# Reshaping a nanobody against a DUF3617 family protein

The starting design is a nanobody modelled against a DUF3617 family protein from Sedimenticola, with its three binding loops (CDRs) on a methionine-rich surface. All structures and binding effects described here are computed, not measured.

Target: MSVRYAMLASVLLFTMTPAAAEDMQISPGLWEVQITSKMPMLPQPTVKSMQHCFTTGQLSPDKIMENSSNCEFSDVQSSGSELNWKMSCTGHGGSMSGTGHFESAGTSMNGTLLMTMQMQGQQITMEHQWSGKRIGDCP

Starting nanobody: QVQLAESGGGLVQPGGSLRLSCSASGGPFFIFEVGWYRQAPGKQRELVASILLFPIIITNYADSVKGRFTISRDNVEKRVYLEMNNLKPEDTAVYYCNAEVFGLSYWGQGTQVTVSS

Numbering runs sequentially along each chain, not by an antibody scheme. In CDR1, Phe29 forms a backbone hydrogen bond with target His92, and Glu33 makes a salt bridge with target Lys48. In CDR2, Phe54 lies against target Met65, Met96, Met115 and His128, and Pro55 against target Ile35, Leu113 and Trp130. Phe102 of CDR3 meets target Met117, Met119 and Met126. This design is the first running best, and every replacement is made in the nanobody.

## 1. Pro28→Ser/Phe30→Ile

With Pro28→Ser/Phe30→Ile in CDR1, predicted binding is essentially unchanged. Ser28 gives up proline's contact with target Gly93 and only grazes nearby residues. Phe30 covers target Cys89, Thr90, Gly91 and Met96, whereas the smaller Ile30 keeps just Cys89, so the ring appears dispensable. The starting design remains the running best.

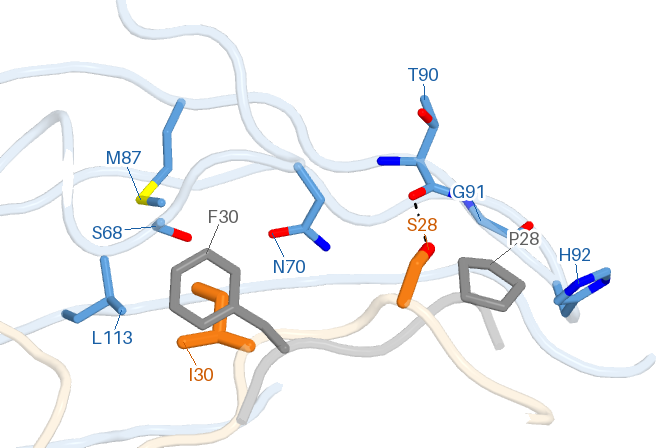
Pro28→Ser/Phe30→Ile near target Thr90, Gly91 and His92, with the old binder overlaid on the new pose, old side chains gray, new ones orange and target residues blue. In every panel, a dashed line is a polar contact in that particular model; the text goes by what most predictions agree on, which may be fewer bonds.

## 2. Phe32→His/Phe54→Trp

Phe32→His/Phe54→Trp performs about as well as the running best in silico and is not kept. The more polar His32 leaves target Met96, Met126 and His128 for Met39, while Trp54 loses target His128 but adds Cys71, Met87 and Leu113. The pose shifts, and gains in CDR2 may offset losses in CDR1.

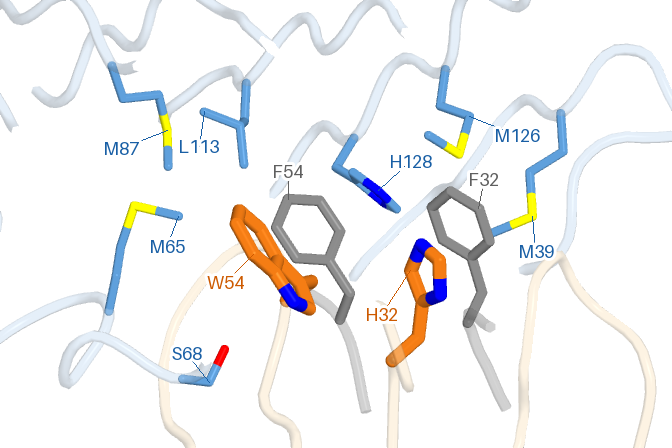
Phe32→His/Phe54→Trp among target Met39, Met65, Met87 and His128.

## 3. Pro28→Ser/Phe30→Ile/Ile58→Leu

Pro28→Ser/Phe30→Ile/Ile58→Leu outperforms the starting design in silico and becomes the running best. In CDR2, Ile58 reaches only target Met50, but Leu58 spans the strand residues Val33, Ile35, Met50, His52 and Phe54. The pose shifts, and backbone hydrogen bonds now join binder Ser28 to target His92 and binder Ile57 to target Ile64.

Only Leu58 distinguishes this design from variant 1, so it earns the credit in this background. Leucine branches farther from the backbone than isoleucine, which may fit this largely hydrophobic patch better.

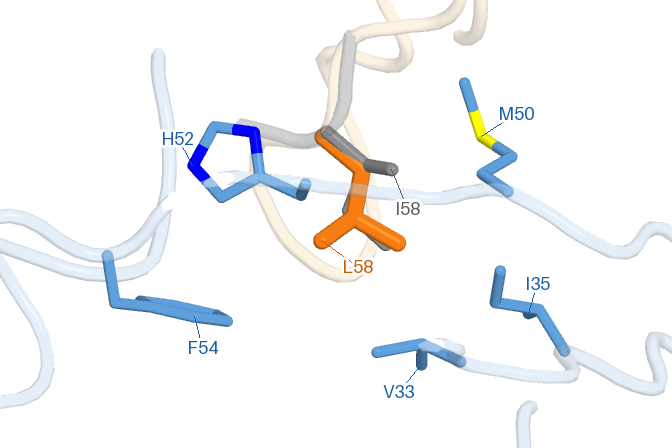
Ile58→Leu beside target Val33, Ile35 and Met50, with the old binder overlaid on the new pose.

## 4. Phe54→Trp/Phe102→Leu

Predicted affinity rises with Phe54→Trp/Phe102→Leu, the new running best. Trp54 retains target Leu113, Met115 and His128, adds Met65, Met87, Cys89 and Met96, and hydrogen-bonds to His128, which a phenylalanine side chain cannot do. In CDR3, Leu102 keeps target Met117 and trades Met96 and Met126 for His92. Binder Ile30 also gains a backbone hydrogen bond to that histidine. Either replacement, or both, could supply the improvement.

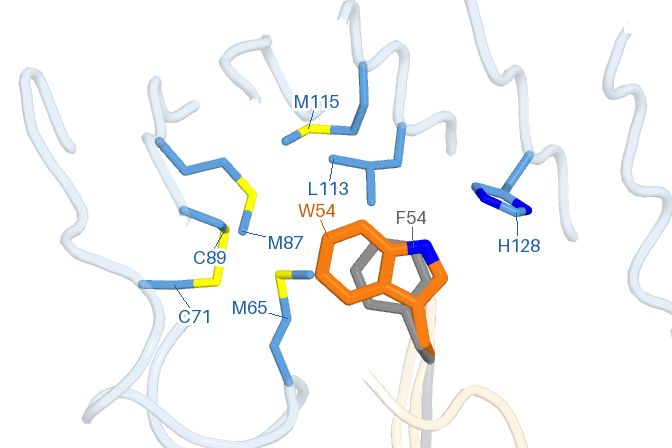
Phe54→Trp among target Met65, Met87, Met115 and His128.

## 5. Phe29→His/Ile56→Leu/Leu58→Trp

Phe29→His/Ile56→Leu/Leu58→Trp makes predicted binding much weaker. Trp58 hydrogen-bonds to the backbone of target Gln51 but loses Val33, Ile35 and Phe54. Leu56 exchanges target Ile64 for Ile35 and Met50, and His29 moves to target Met119. Both CDR1 hydrogen bonds to target His92 disappear as the pose shifts, perhaps to accommodate the bulky tryptophan. Variant 4 stays the running best.

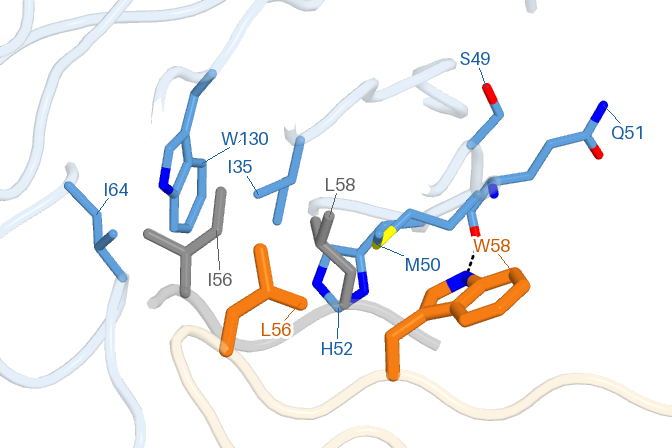
Ile56→Leu/Leu58→Trp near target Met50, Gln51, His52 and Trp130.

## 6. Phe29→Val/Leu53→Val

Phe29→Val/Leu53→Val underperforms in silico and is set aside. Phe29 only brushes target Asn70 and His92, as Leu53 does target Glu66, and the valines touch even less. Elsewhere, binder Trp54 loses target Cys89 and binder Leu102 loses target His92, suggesting that peripheral residues help position the loops.

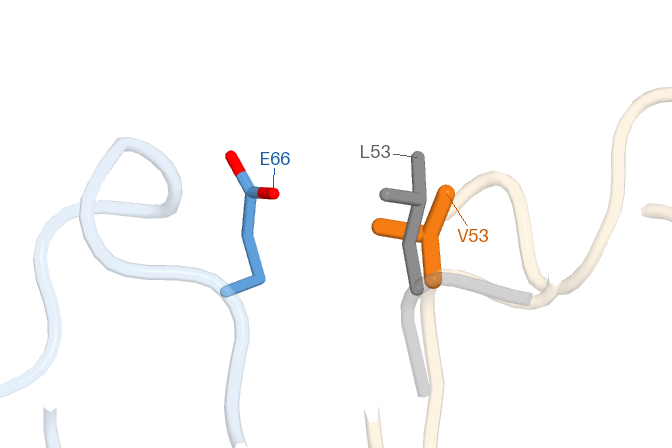
Leu53→Val beside target Glu66.

## 7. Leu52→Arg/Leu58→Val

With Leu52→Arg/Leu58→Val in CDR2, predicted affinity falls sharply, and the pair is dropped. No reliable pose emerges, so the new contacts are unknown. Both leucines normally rest on target Ile35 and Met50, a nonpolar surface that plausibly suits neither a charged arginine nor a shorter valine.

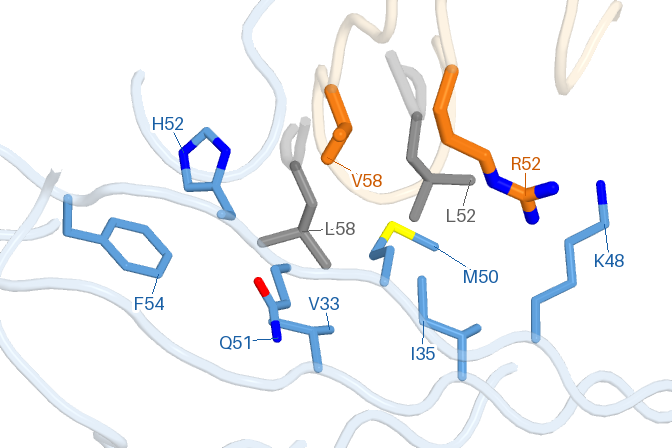
Leu52→Arg/Leu58→Val near target Ile35, Lys48 and Met50.

## 8. Ile57→Pro/Leu102→Pro

Ile57→Pro/Leu102→Pro underperforms the running best by a wide margin in silico. Ile57 lies along target Ile64, Met65 and Glu66, but Pro57 loses these contacts and the backbone hydrogen bond. Proline restricts the backbone and lacks an amide hydrogen, which may prevent that pairing. Pro102 trades target His92 for Met126, and the hydrogen bonds from binder Ser28, Ile30 and Trp54 vanish. Neither proline is kept.

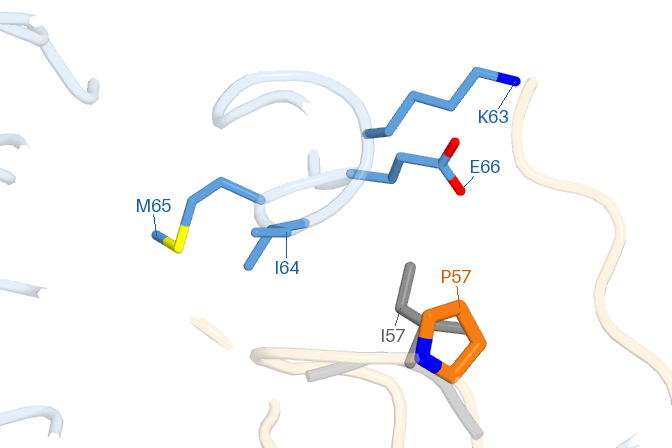
Ile57→Pro beside target Lys63, Ile64, Met65 and Glu66.

## 9. Ser50→Phe/Thr59→Tyr

Predicted binding is far weaker with Ser50→Phe/Thr59→Tyr in CDR2, so variant 4 stands. Phe50 makes fuller contact with target Met50. Tyr59 preserves the backbone hydrogen bond to target His52 but loses the one from threonine's side chain. CDR1 also loses its hydrogen bonds to target His92, so the added bulk may unsettle distant contacts.

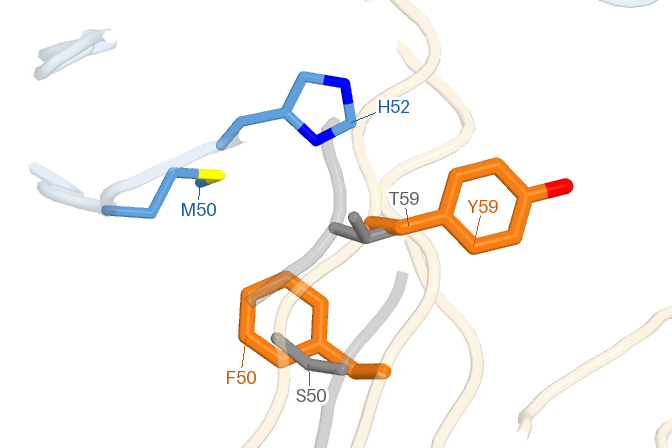
Ser50→Phe/Thr59→Tyr next to target Met50 and His52.

## 10. Pro55→His/Leu58→Ile

Pro55→His/Leu58→Ile brings a steep fall in predicted affinity and is discarded. The pose is too uncertain to interpret. In the running best, Pro55 nestles among target Ile35, Leu113, His128 and Trp130, where a larger, polar ring may fit poorly. Ile58 also reverses the helpful change of variant 3.

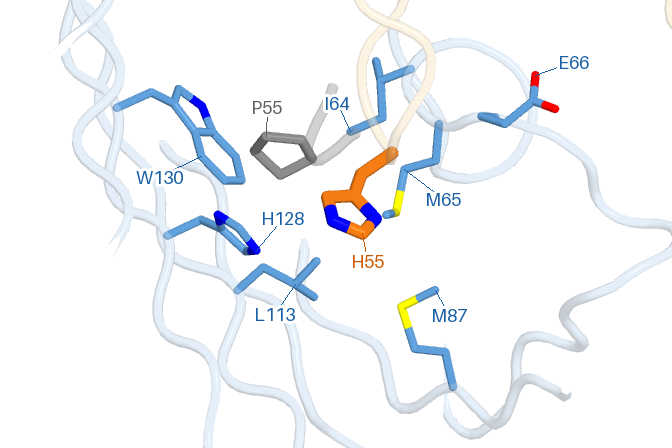
Pro55→His near target Leu113, His128 and Trp130, with the variant overlaid on the earlier pose.

## 11. Ile57→Pro/Gly103→Val/Ser105→Asn

For Ile57→Pro/Gly103→Val/Ser105→Asn, predicted binding is weaker, and the running best is unchanged. Pro57 again forfeits the backbone bond to target Ile64. In CDR3, Val103 settles against target Met41 and Leu42, while Asn105, like the serine, finds no lasting partner. The new hydrophobic contact may cushion the loss, though the variant does not isolate it.

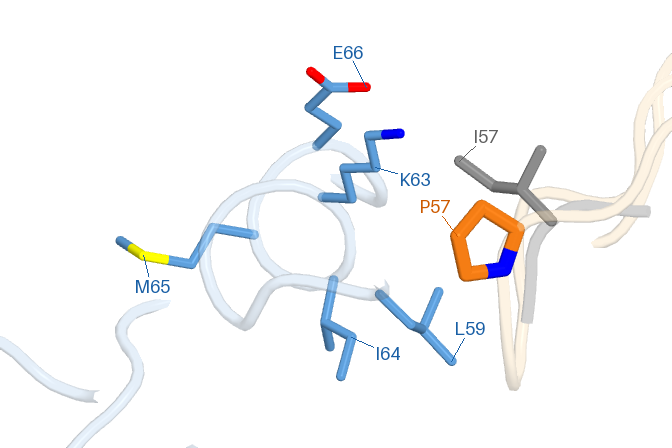
Ile57→Pro near target Leu59, Lys63 and Ile64.

## 12. Leu53→Tyr/Ile57→Pro/Gly103→Val

Leu53→Tyr/Ile57→Pro/Gly103→Val greatly underperforms in silico and is not carried forward. It shares two replacements with variant 11, but yields no dependable pose. Tyrosine may further strain a CDR2 already altered by proline, although there are no contacts to confirm this.

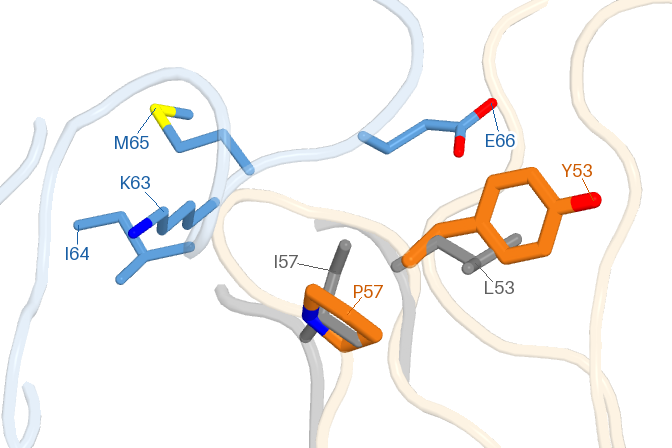
Leu53→Tyr/Ile57→Pro near target Ile64 and Glu66, with the variant overlaid on the earlier pose.

## 13. Ile57→Glu/Leu102→Tyr

Predicted affinity falls substantially with Ile57→Glu/Leu102→Tyr, leaving variant 4 in place. Tyr102 spreads over target Met96, Met115, Met117 and Met126, yet Glu57 loses the pairing with target Ile64, and CDR1 loses its bonds to target His92. Glutamate has an amide hydrogen, so isoleucine's hydrophobic side chain probably matters too.

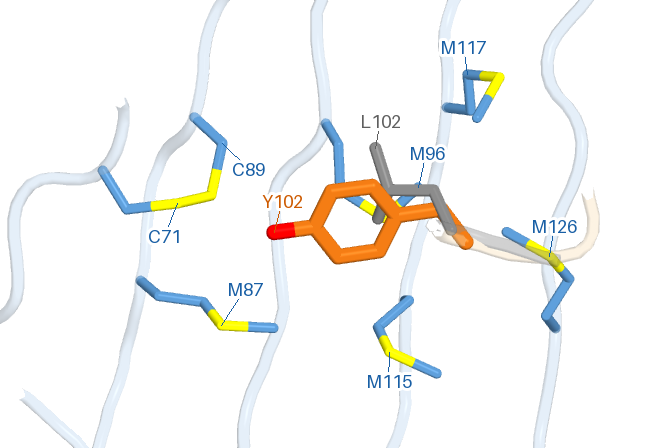
Leu102→Tyr among target Met96, Met115, Met117 and Met126, with the old binder overlaid on the new pose.

## 14. Ile56→Val/Leu58→Val/Leu102→Ile

Ile56→Val/Leu58→Val/Leu102→Ile gives much weaker predicted binding and is rejected. The nanobody cannot be placed with confidence. In the running best, Ile56 touches target Ile64 and Trp130, and Leu58 covers the patch around target Met50. Shortening both while changing the branching at binder position 102 may sacrifice too much fit.

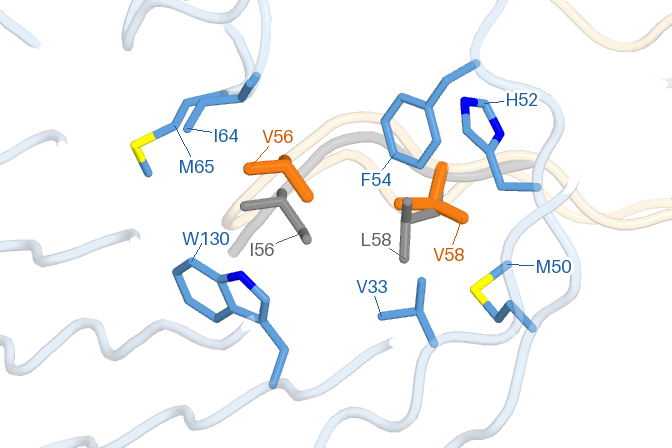
Ile56→Val/Leu58→Val near target Met50, Ile64 and Trp130, with the variant overlaid on the earlier pose.

## 15. Trp54→Ile/Leu104→Phe

Trp54→Ile/Leu104→Phe gives stronger predicted binding and becomes the running best. Ile54 keeps only target Met115 and His128, without the hydrogen bond. However, Phe104 in CDR3 reaches target Met41 and Leu42, whereas leucine has no stable contact. Binder Ser28 gains a hydrogen bond to target Asn70, and binder Ile30 adds target Thr90 and Gly91, though binder Leu58 loses target Phe54. The new ring and a better-seated CDR1 may outweigh the losses, but neither replacement is tested alone.

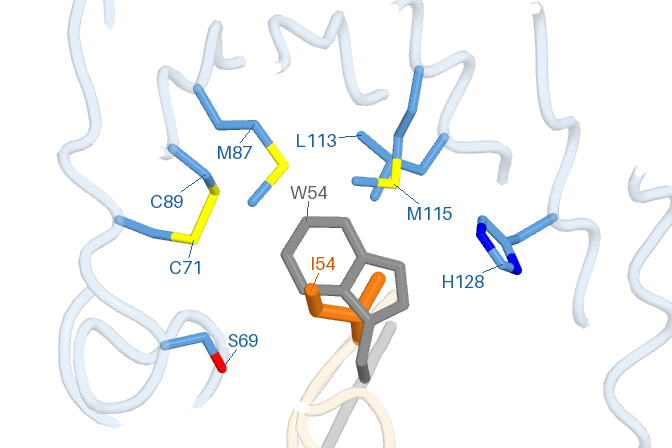
Trp54→Ile among target Met87, Leu113, Met115 and His128.

## 16. Ile31→Leu/Pro55→Leu

With Ile31→Leu/Pro55→Leu, predicted affinity falls far below that of the running best, and no trustworthy pose remains. Ile31 in CDR1 has no persistent target contact, so suspicion rests on losing the compact, rigid Pro55 beside target Trp130. That inference agrees with variant 10, though both variants carry a second replacement.

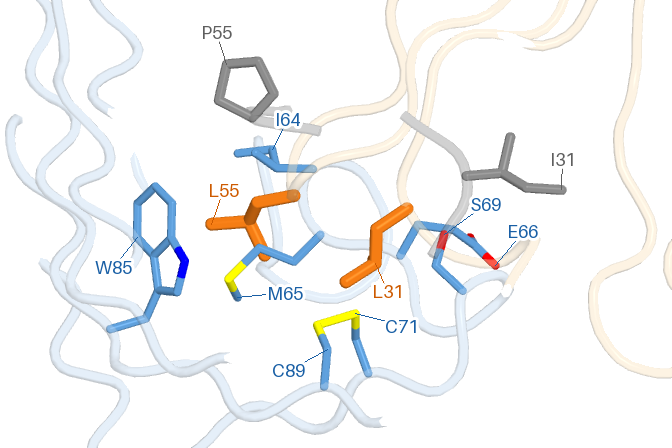
Ile31→Leu/Pro55→Leu near target Ile64, Met65 and Trp85, with the variant overlaid on the earlier pose.

## What the predictions favor

Variant 15 is the best overall, with far stronger predicted binding than the start. It carries Pro28→Ser/Phe30→Ile/Phe54→Ile/Ile58→Leu/Phe102→Leu/Leu104→Phe.

Final nanobody: QVQLAESGGGLVQPGGSLRLSCSASGGSFIIFEVGWYRQAPGKQRELVASILLIPIILTNYADSVKGRFTISRDNVEKRVYLEMNNLKPEDTAVYYCNAEVLGFSYWGQGTQVTVSS

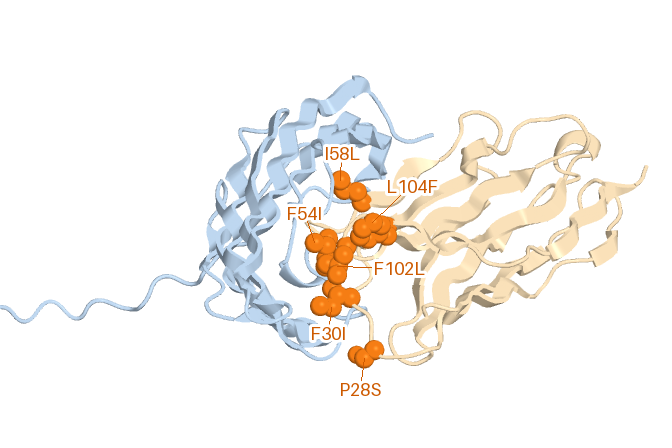
The final complex, with the target pale blue, the binder pale orange and side chains that differ from the start as orange spheres.

The predictions favor a closely fitted hydrophobic CDR2. Binder Pro55 and Ile56 sit against target Trp130, binder Ile57 pairs with the backbone of target Ile64, and binder Leu52 and Leu58 cover target Met50. Leucine at 58 has the clearest individual support, while position 54 accepts several hydrophobic shapes.

Around this core, the favored design places binder Leu102 on target Met117 and Met126, and aromatic Phe104 on target Met41 and Leu42. Hydrogen bonds link binder Ser28 and Ile30 to target His92 and binder Thr59 to target His52, while the binder's acidic Glu33 and Glu100 pair with target Lys48.

The predictions disfavor combinations that put charge at binder positions 52 or 57, replace Pro55, introduce proline at 57, move away from leucine at 58, or add aromatic bulk at 50 and 59. Extra local packing does not pay off in the modelled variants that also lose CDR1's hydrogen bonds to target His92.